Engineer: The target is a nuclear transport factor 2 family protein from Alcaligenaceae: MAPALENHPGGQGGRPVNTEANTARTDLEQAQARVRRYLAALEARDVEAAQRHLAPDVRITGPGGRTWASAQELVANSAGRYRRIGKHITQVDCLRGDESGVIVVYCSGTLHGEWLDGTSFAGVRFIDRFECHAHGITRQDVWNDAAEHRLRQAAPPSR

The starting design is an 84-residue minibinder: SDDFSDLSDEEFNKRLSLVKEVYKEIREKGEKNAKNDLILAFVGIFSAYNSSRGGKPLSREEKRAIMKKYGLSEEIIEKVLSFL

Modelled complex:
Amino acid sequence: MAPALENHPGGQGGRPVNTEANTARTDLEQAQARVRRYLAALEARDVEAAQRHLAPDVRITGPGGRTWASAQELVANSAGRYRRIGKHITQVDCLRGDESGVIVVYCSGTLHGEWLDGTSFAGVRFIDRFECHAHGITRQDVWNDAAEHRLRQAAPPSR
Amino acid sequence: SDDFSDLSDEEFNKRLSLVKEVYKEIREKGEKNAKNDLILAFVGIFSAYNSSRGGKPLSREEKRAIMKKYGLSEEIIEKVLSFL
């Protein structure tokens, strides 16, 4: 009788390795890709493209606690504050949330752009937290240092 | 001043003046979407200001009068009002 004949993976514990982990990684990567496309659409002020990533019941909370329910409202606020604004994303963290089917995405980095008066800014820290479901983004929370940065750019009166 | 919370009357008027001028300049340079951005900027500023007025938001007629004062065309005015 030949020992060690049965060392092939298909005959005993040879079932697929961790299919749930592979599915989880794919879902996390898809959520990150959706968030990146959404943020790019917002930067371009392409309301329709941005809206396609949002669930109908989305809640968006910005710095200072104001809330919006659509990409149109968020882009309108941006257009009334900045000539242009962009995000340089330096870190993305994705994790499965407590609720079934939700993926939490954190994006952090710095903001850059121009205020309405033409003054440039860069290096303004931000962090966004998203809740993503299969049908779209249901929550976005935004924190940044833009208000503090703006105050620091104010120069003393010239004499 | 408190630029990132409720809009004071001073900040409201400052933003409207800047937005008109900024997006006029951008349009003159041929940038796409400059008209749409102007419309959205007015929507955003009116929305923020109405939130800060407590129980006395600007009426539709008051918003129209303000936009006429800044020289917006009837087409643009009606577009802004359609979002508000």

How does it sit on the target?

Analyst: All structures and outcomes here come from computation, not experiment. The binder's first helix lays Arg15, Leu18 and Val19 against target loop residue Leu116, and Val22 against target Arg83. Its second helix sets Leu40, Ala41, Val43 and Ile45 on a target helix bearing Ala76, Ala79 and Gly80. Near the binder's ends, Asp3 and Phe4 meet target Arg81, and Phe83 rests on target Gln72.

Engineer: What's the predicted effect of D3N on binding?

Analyst: Neutral. In the binder's opening loop, Asp3 has a backbone hydrogen bond with target Arg81, whereas Asn3 finds no lasting partner. Binder Phe4 also leaves target Arg81, Ala146 and Ala147, so these contacts seem dispensable. The mutation isn't kept.

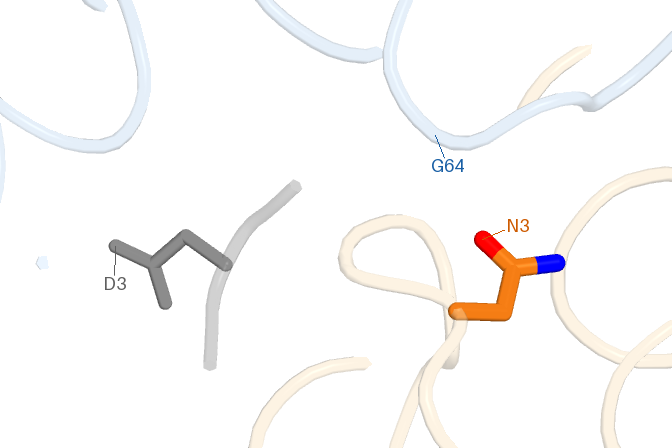
D3N near target Gly64, with the old binder laid onto the new pose, the old side chain gray, the new one orange and the target blue. Each close-up shows one of several predicted models, with close polar atoms joined by dashes; the text goes by what most predictions agree on, which may be fewer bonds.

Engineer: Is the R15Y variant predicted to bind more tightly than the best design so far?

Analyst: No; modelled binding is far weaker. Binder Arg15 packs against target Leu116, despite the like charge of target Arg81 nearby. Tyrosine removes that repulsion but only grazes the leucine. Binder Asp3 and Phe4 also lose target Arg81 and Ala146 respectively, but D3N tolerates those losses, so poorer packing at position 15 is the likelier cause.

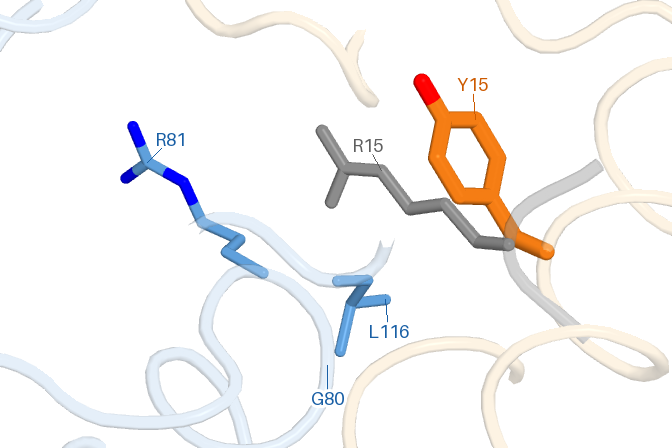
R15Y beside target Gly80, Arg81 and Leu116.

Engineer: Would R15L be a stronger or a weaker candidate?

Analyst: Weaker, the prediction suggests, though less severely than tyrosine. Leucine only brushes target Gly80, Arg81 and Leu116, and the same loop contacts disappear. Arginine's long, flexible chain may fit here in a way that hydrophobicity alone can't replace.

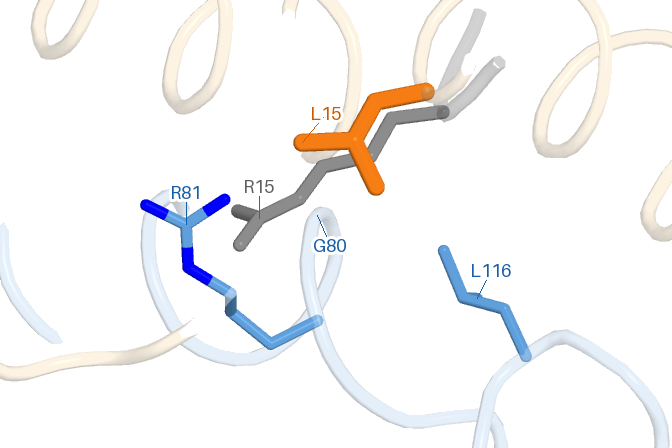
R15L with target Gly80, Arg81 and Leu116.

Engineer: Is the variant with V19Q and A41F a poorer binder than the best design so far?

Analyst: Yes, it's predicted to be far poorer. Originally, binder Val19 contacts target Leu116 and binder Ala41 contacts target Ala79. The variant can't be placed reliably, so its contacts are unknown. Glutamine may be too polar for the leucine, or phenylalanine too large against the helix, but the two aren't separated.

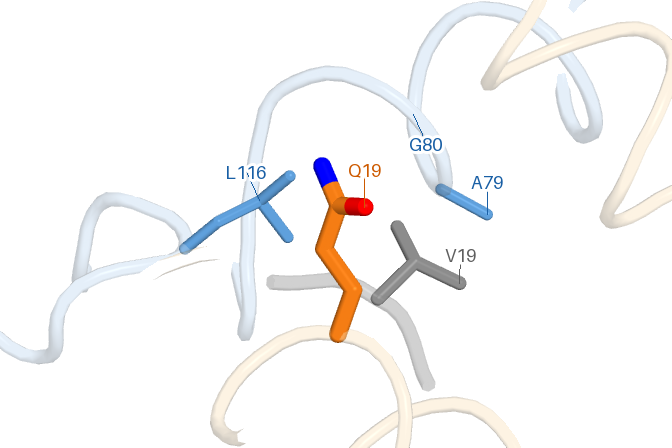
V19Q with target Ala79, Gly80 and Leu116.

Engineer: What's the computed effect of R15M together with E31P?

Analyst: Strongly negative. No trustworthy pose emerges. Methionine replaces the arginine lying against target Leu116, while binder Glu31 sits in a loop with no stable target contact. Proline could distort that loop by restricting the backbone, so either mutation might be responsible.

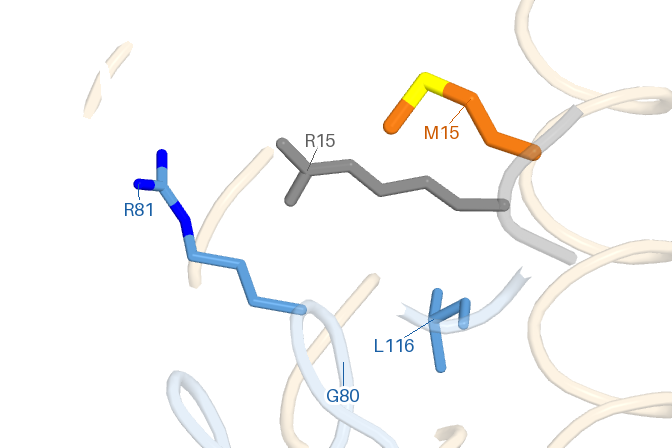
R15M near target Gly80, Arg81 and Leu116, with the variant laid onto the earlier design's pose.

Engineer: Does the A48E variant bind more tightly in the model?

Analyst: No; predicted binding is much weaker. Ala48, in the binder's second helix, lightly touches Arg66 on a target strand. Glutamate might seem a natural partner for arginine, but the variant has no dependable pose to show such a pairing. Perhaps there's too little room for a longer, charged side chain. The starting design stays.

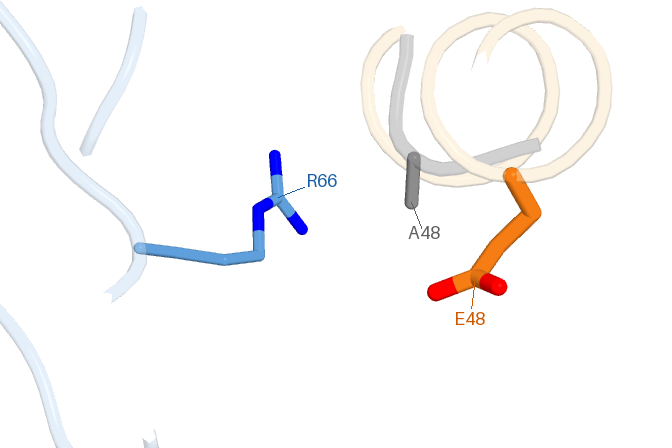
A48E near target Arg66, with the variant laid onto the earlier design's pose.

Engineer: Would V22Y make a stronger or a weaker candidate?

Analyst: Stronger, by the prediction. Both valine and tyrosine at this first-helix position lie against Arg83 on a target strand. The partner is unchanged, but an aromatic ring plausibly offers arginine a broader surface and a favorable face for its positive charge. The V22Y variant becomes the best design so far.

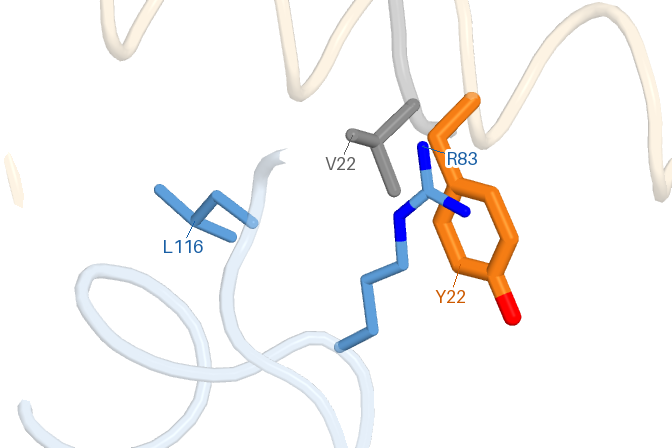
V22Y with target Arg83 and Leu116.

Engineer: Does adding D37N and A41G give a poorer binder than that design?

Analyst: No, a better one is predicted. In the binder's second helix, Asp37 only skims target Arg45 and Ala79, whereas Asn37 hydrogen-bonds to that arginine. Binder Gly41 gives up alanine's packing on target Ala79, just brushing it and Gly80.

Elsewhere, binder Glu25 gains a salt bridge with target Arg83. Binder Asn36 gains a hydrogen bond to the backbone of target Arg45, while binder Tyr23 loses its bond to that residue. Removing a methyl group may let the helices settle differently, but neither mutation can take the credit alone. Both are carried forward with V22Y.

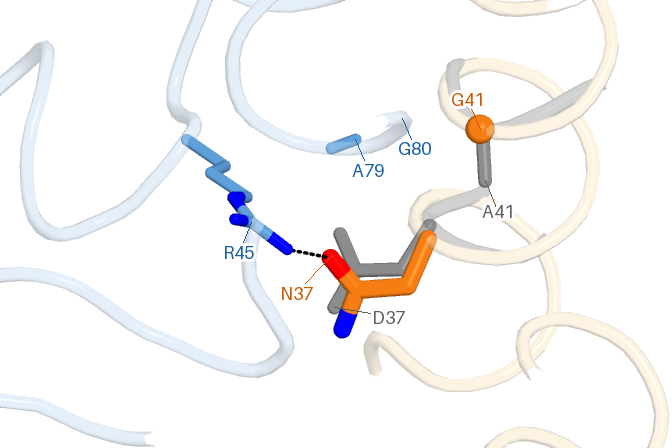
D37N and A41G with target Arg45, Ala79 and Gly80.

Engineer: What's the expected effect of E21Y on binding?

Analyst: Strongly negative. Neither glutamate nor tyrosine at this first-helix position holds a contact with the target, so the contacts don't explain the drop. Binder Glu21 stays.

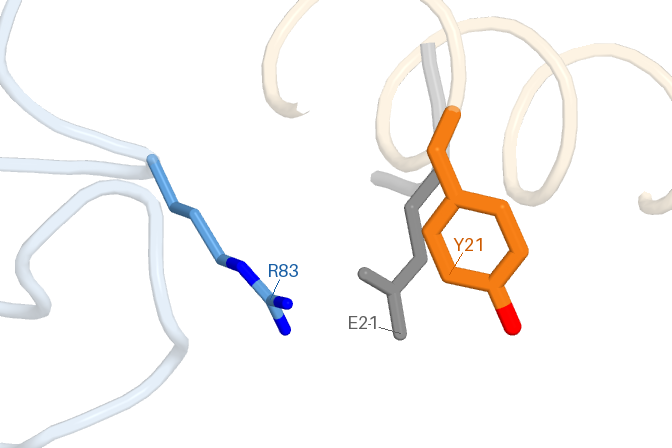
E21Y with target Arg83.

Engineer: Is S51H predicted to bind more tightly than the best design so far?

Analyst: No, computed binding is essentially unchanged. Ser51, in the binder's second helix, has no steady partner. Histidine reaches target Arg66, and binder Ser47 gains a hydrogen bond to it too. These extra contacts bring no evident benefit, and the mutation isn't kept.

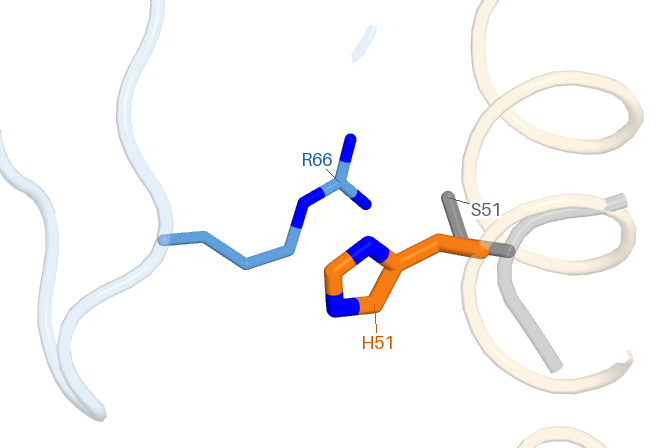
S51H with target Arg66.

Engineer: Would S51H combined with F83M be a stronger or a weaker candidate?

Analyst: Neither; it's modelled as equivalent. Binder His51 again meets target Arg66. In the binder's fourth helix, Met83 preserves phenylalanine's packing against target Gln72 and adds a backbone hydrogen bond with it. Neither mutation is carried forward.

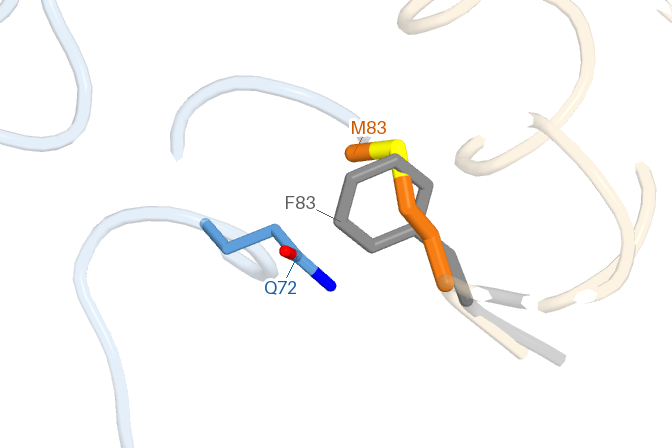
F83M, from the paired variant, with target Gln72.

Engineer: Is the variant with F83M alone a poorer binder than the best design so far?

Analyst: No, an equivalent one in the prediction. Methionine shows the same packing and added backbone bond with target Gln72, suggesting that this site doesn't require an aromatic ring. Binder Phe83 remains.

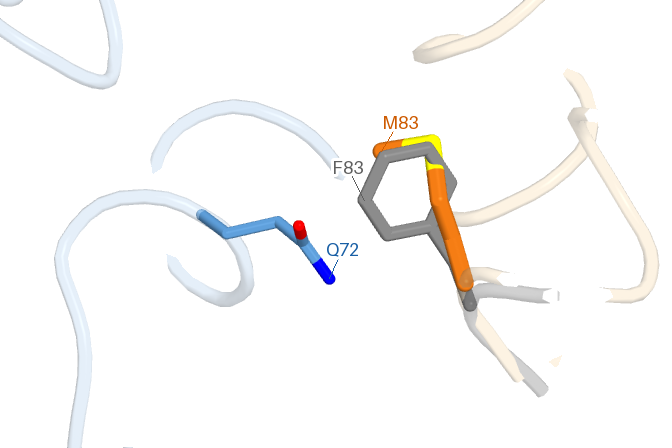
F83M alone, with target Gln72.

Engineer: What's the predicted effect of F4Y with A48S?

Analyst: Neutral. In the best design so far, binder Phe4 rests on target Ala147, while Tyr4 lies against target Pro63 and Gly64. Binder Ser48 turns alanine's glancing contact with target Arg66 into a hydrogen bond. Serine's small size may be why it's tolerated where glutamate isn't. The pair is left behind.

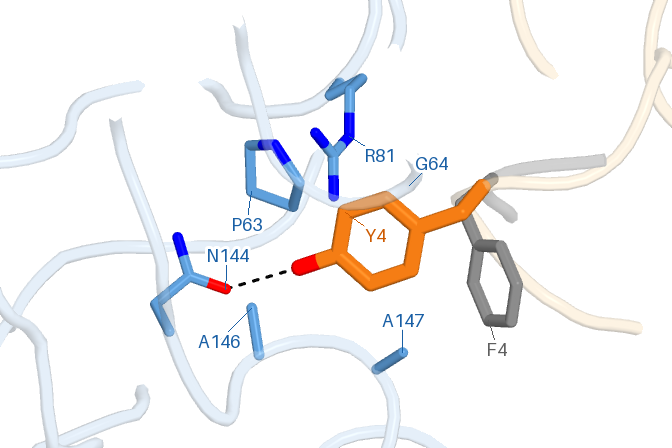
F4Y among target Pro63, Gly64, Arg81, Asn144, Ala146 and Ala147.

Engineer: Does F4Y with I26T bind more tightly in the model?

Analyst: No, predicted binding is about the same. This time binder Tyr4 keeps target Ala147 and adds Arg81 and Ala146. Position 26, in the binder's first helix, has no steady contact as isoleucine or threonine. The tyrosine's differing placements suggest an adaptable loop. Neither mutation is kept.

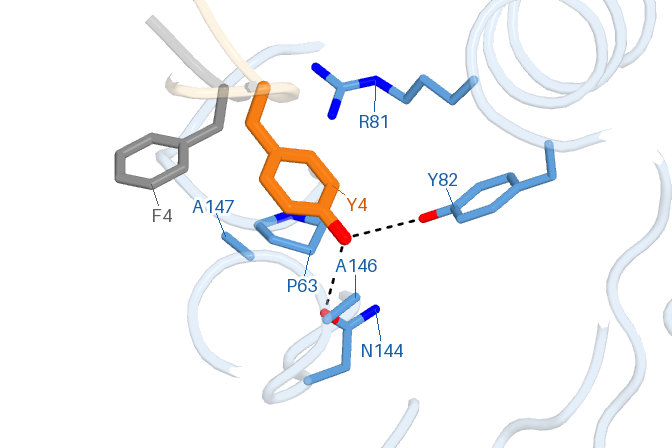
F4Y among target Pro63, Arg81, Tyr82, Asn144, Ala146 and Ala147.

Engineer: Would N36D with G41E be a stronger or a weaker candidate?

Analyst: Far weaker, according to the prediction, and with no reliable pose. Binder Asn36 hydrogen-bonds to the backbone of target Arg45, and aspartate's side chain can't act as a donor as asparagine's can. Glutamate at binder position 41 adds bulk and charge where glycine sits beside target Ala79 and Gly80. Either could disrupt the fit.

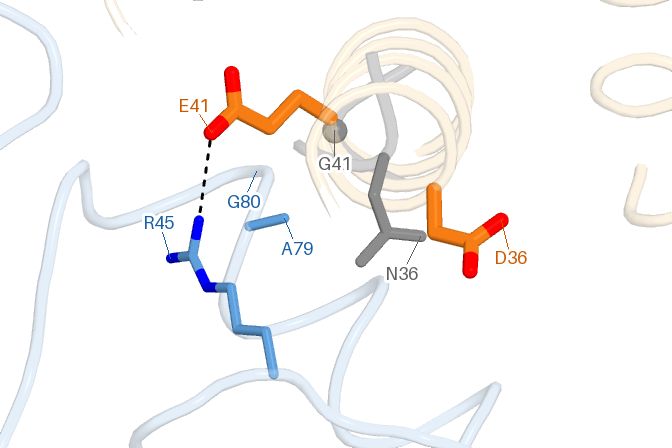
G41E and N36D with target Arg45, Ala79 and Gly80.

Engineer: Which design is best overall?

Analyst: The one carrying V22Y, D37N and A41G, which has a confidently modelled interface and is predicted to bind far better than the start: SDDFSDLSDEEFNKRLSLVKEYYKEIREKGEKNAKNNLILGFVGIFSAYNSSRGGKPLSREEKRAIMKKYGLSEEIIEKVLSFL

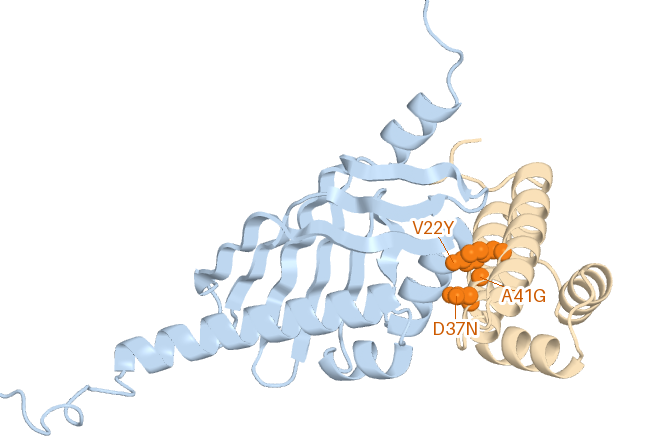
The whole final complex, with the target pale blue, the binder pale orange and the side chains changed by V22Y, D37N and A41G as orange spheres.

Engineer: So what does this target want from a binder?

Analyst: The predictions favor an interface carried by two helices. On the binder's first helix, they favor hydrophobic Leu18 and Val19 against target Leu116, and aromatic Tyr22 with acidic Glu25 at target Arg83. They also favor binder Arg15, which in the final design both packs against that leucine and hydrogen-bonds to the backbone of target Gly80.

On the second helix, the favored design offers the neutral amides of Asn36 and Asn37 to target Arg45. Its hydrophobic Leu40, Val43 and Ile45 cover target Val47, Ala76 and Gly80, with tiny Gly41 alongside. Extra contacts at target Arg66 or Gln72, or from the binder's opening loop, bring no clear predicted gain.

The predictions argue against replacing binder Arg15 merely to relieve a like charge, against tyrosine at binder position 21, and against glutamate at 48. They also suggest avoiding large side chains at 41, though that evidence comes only from paired mutations.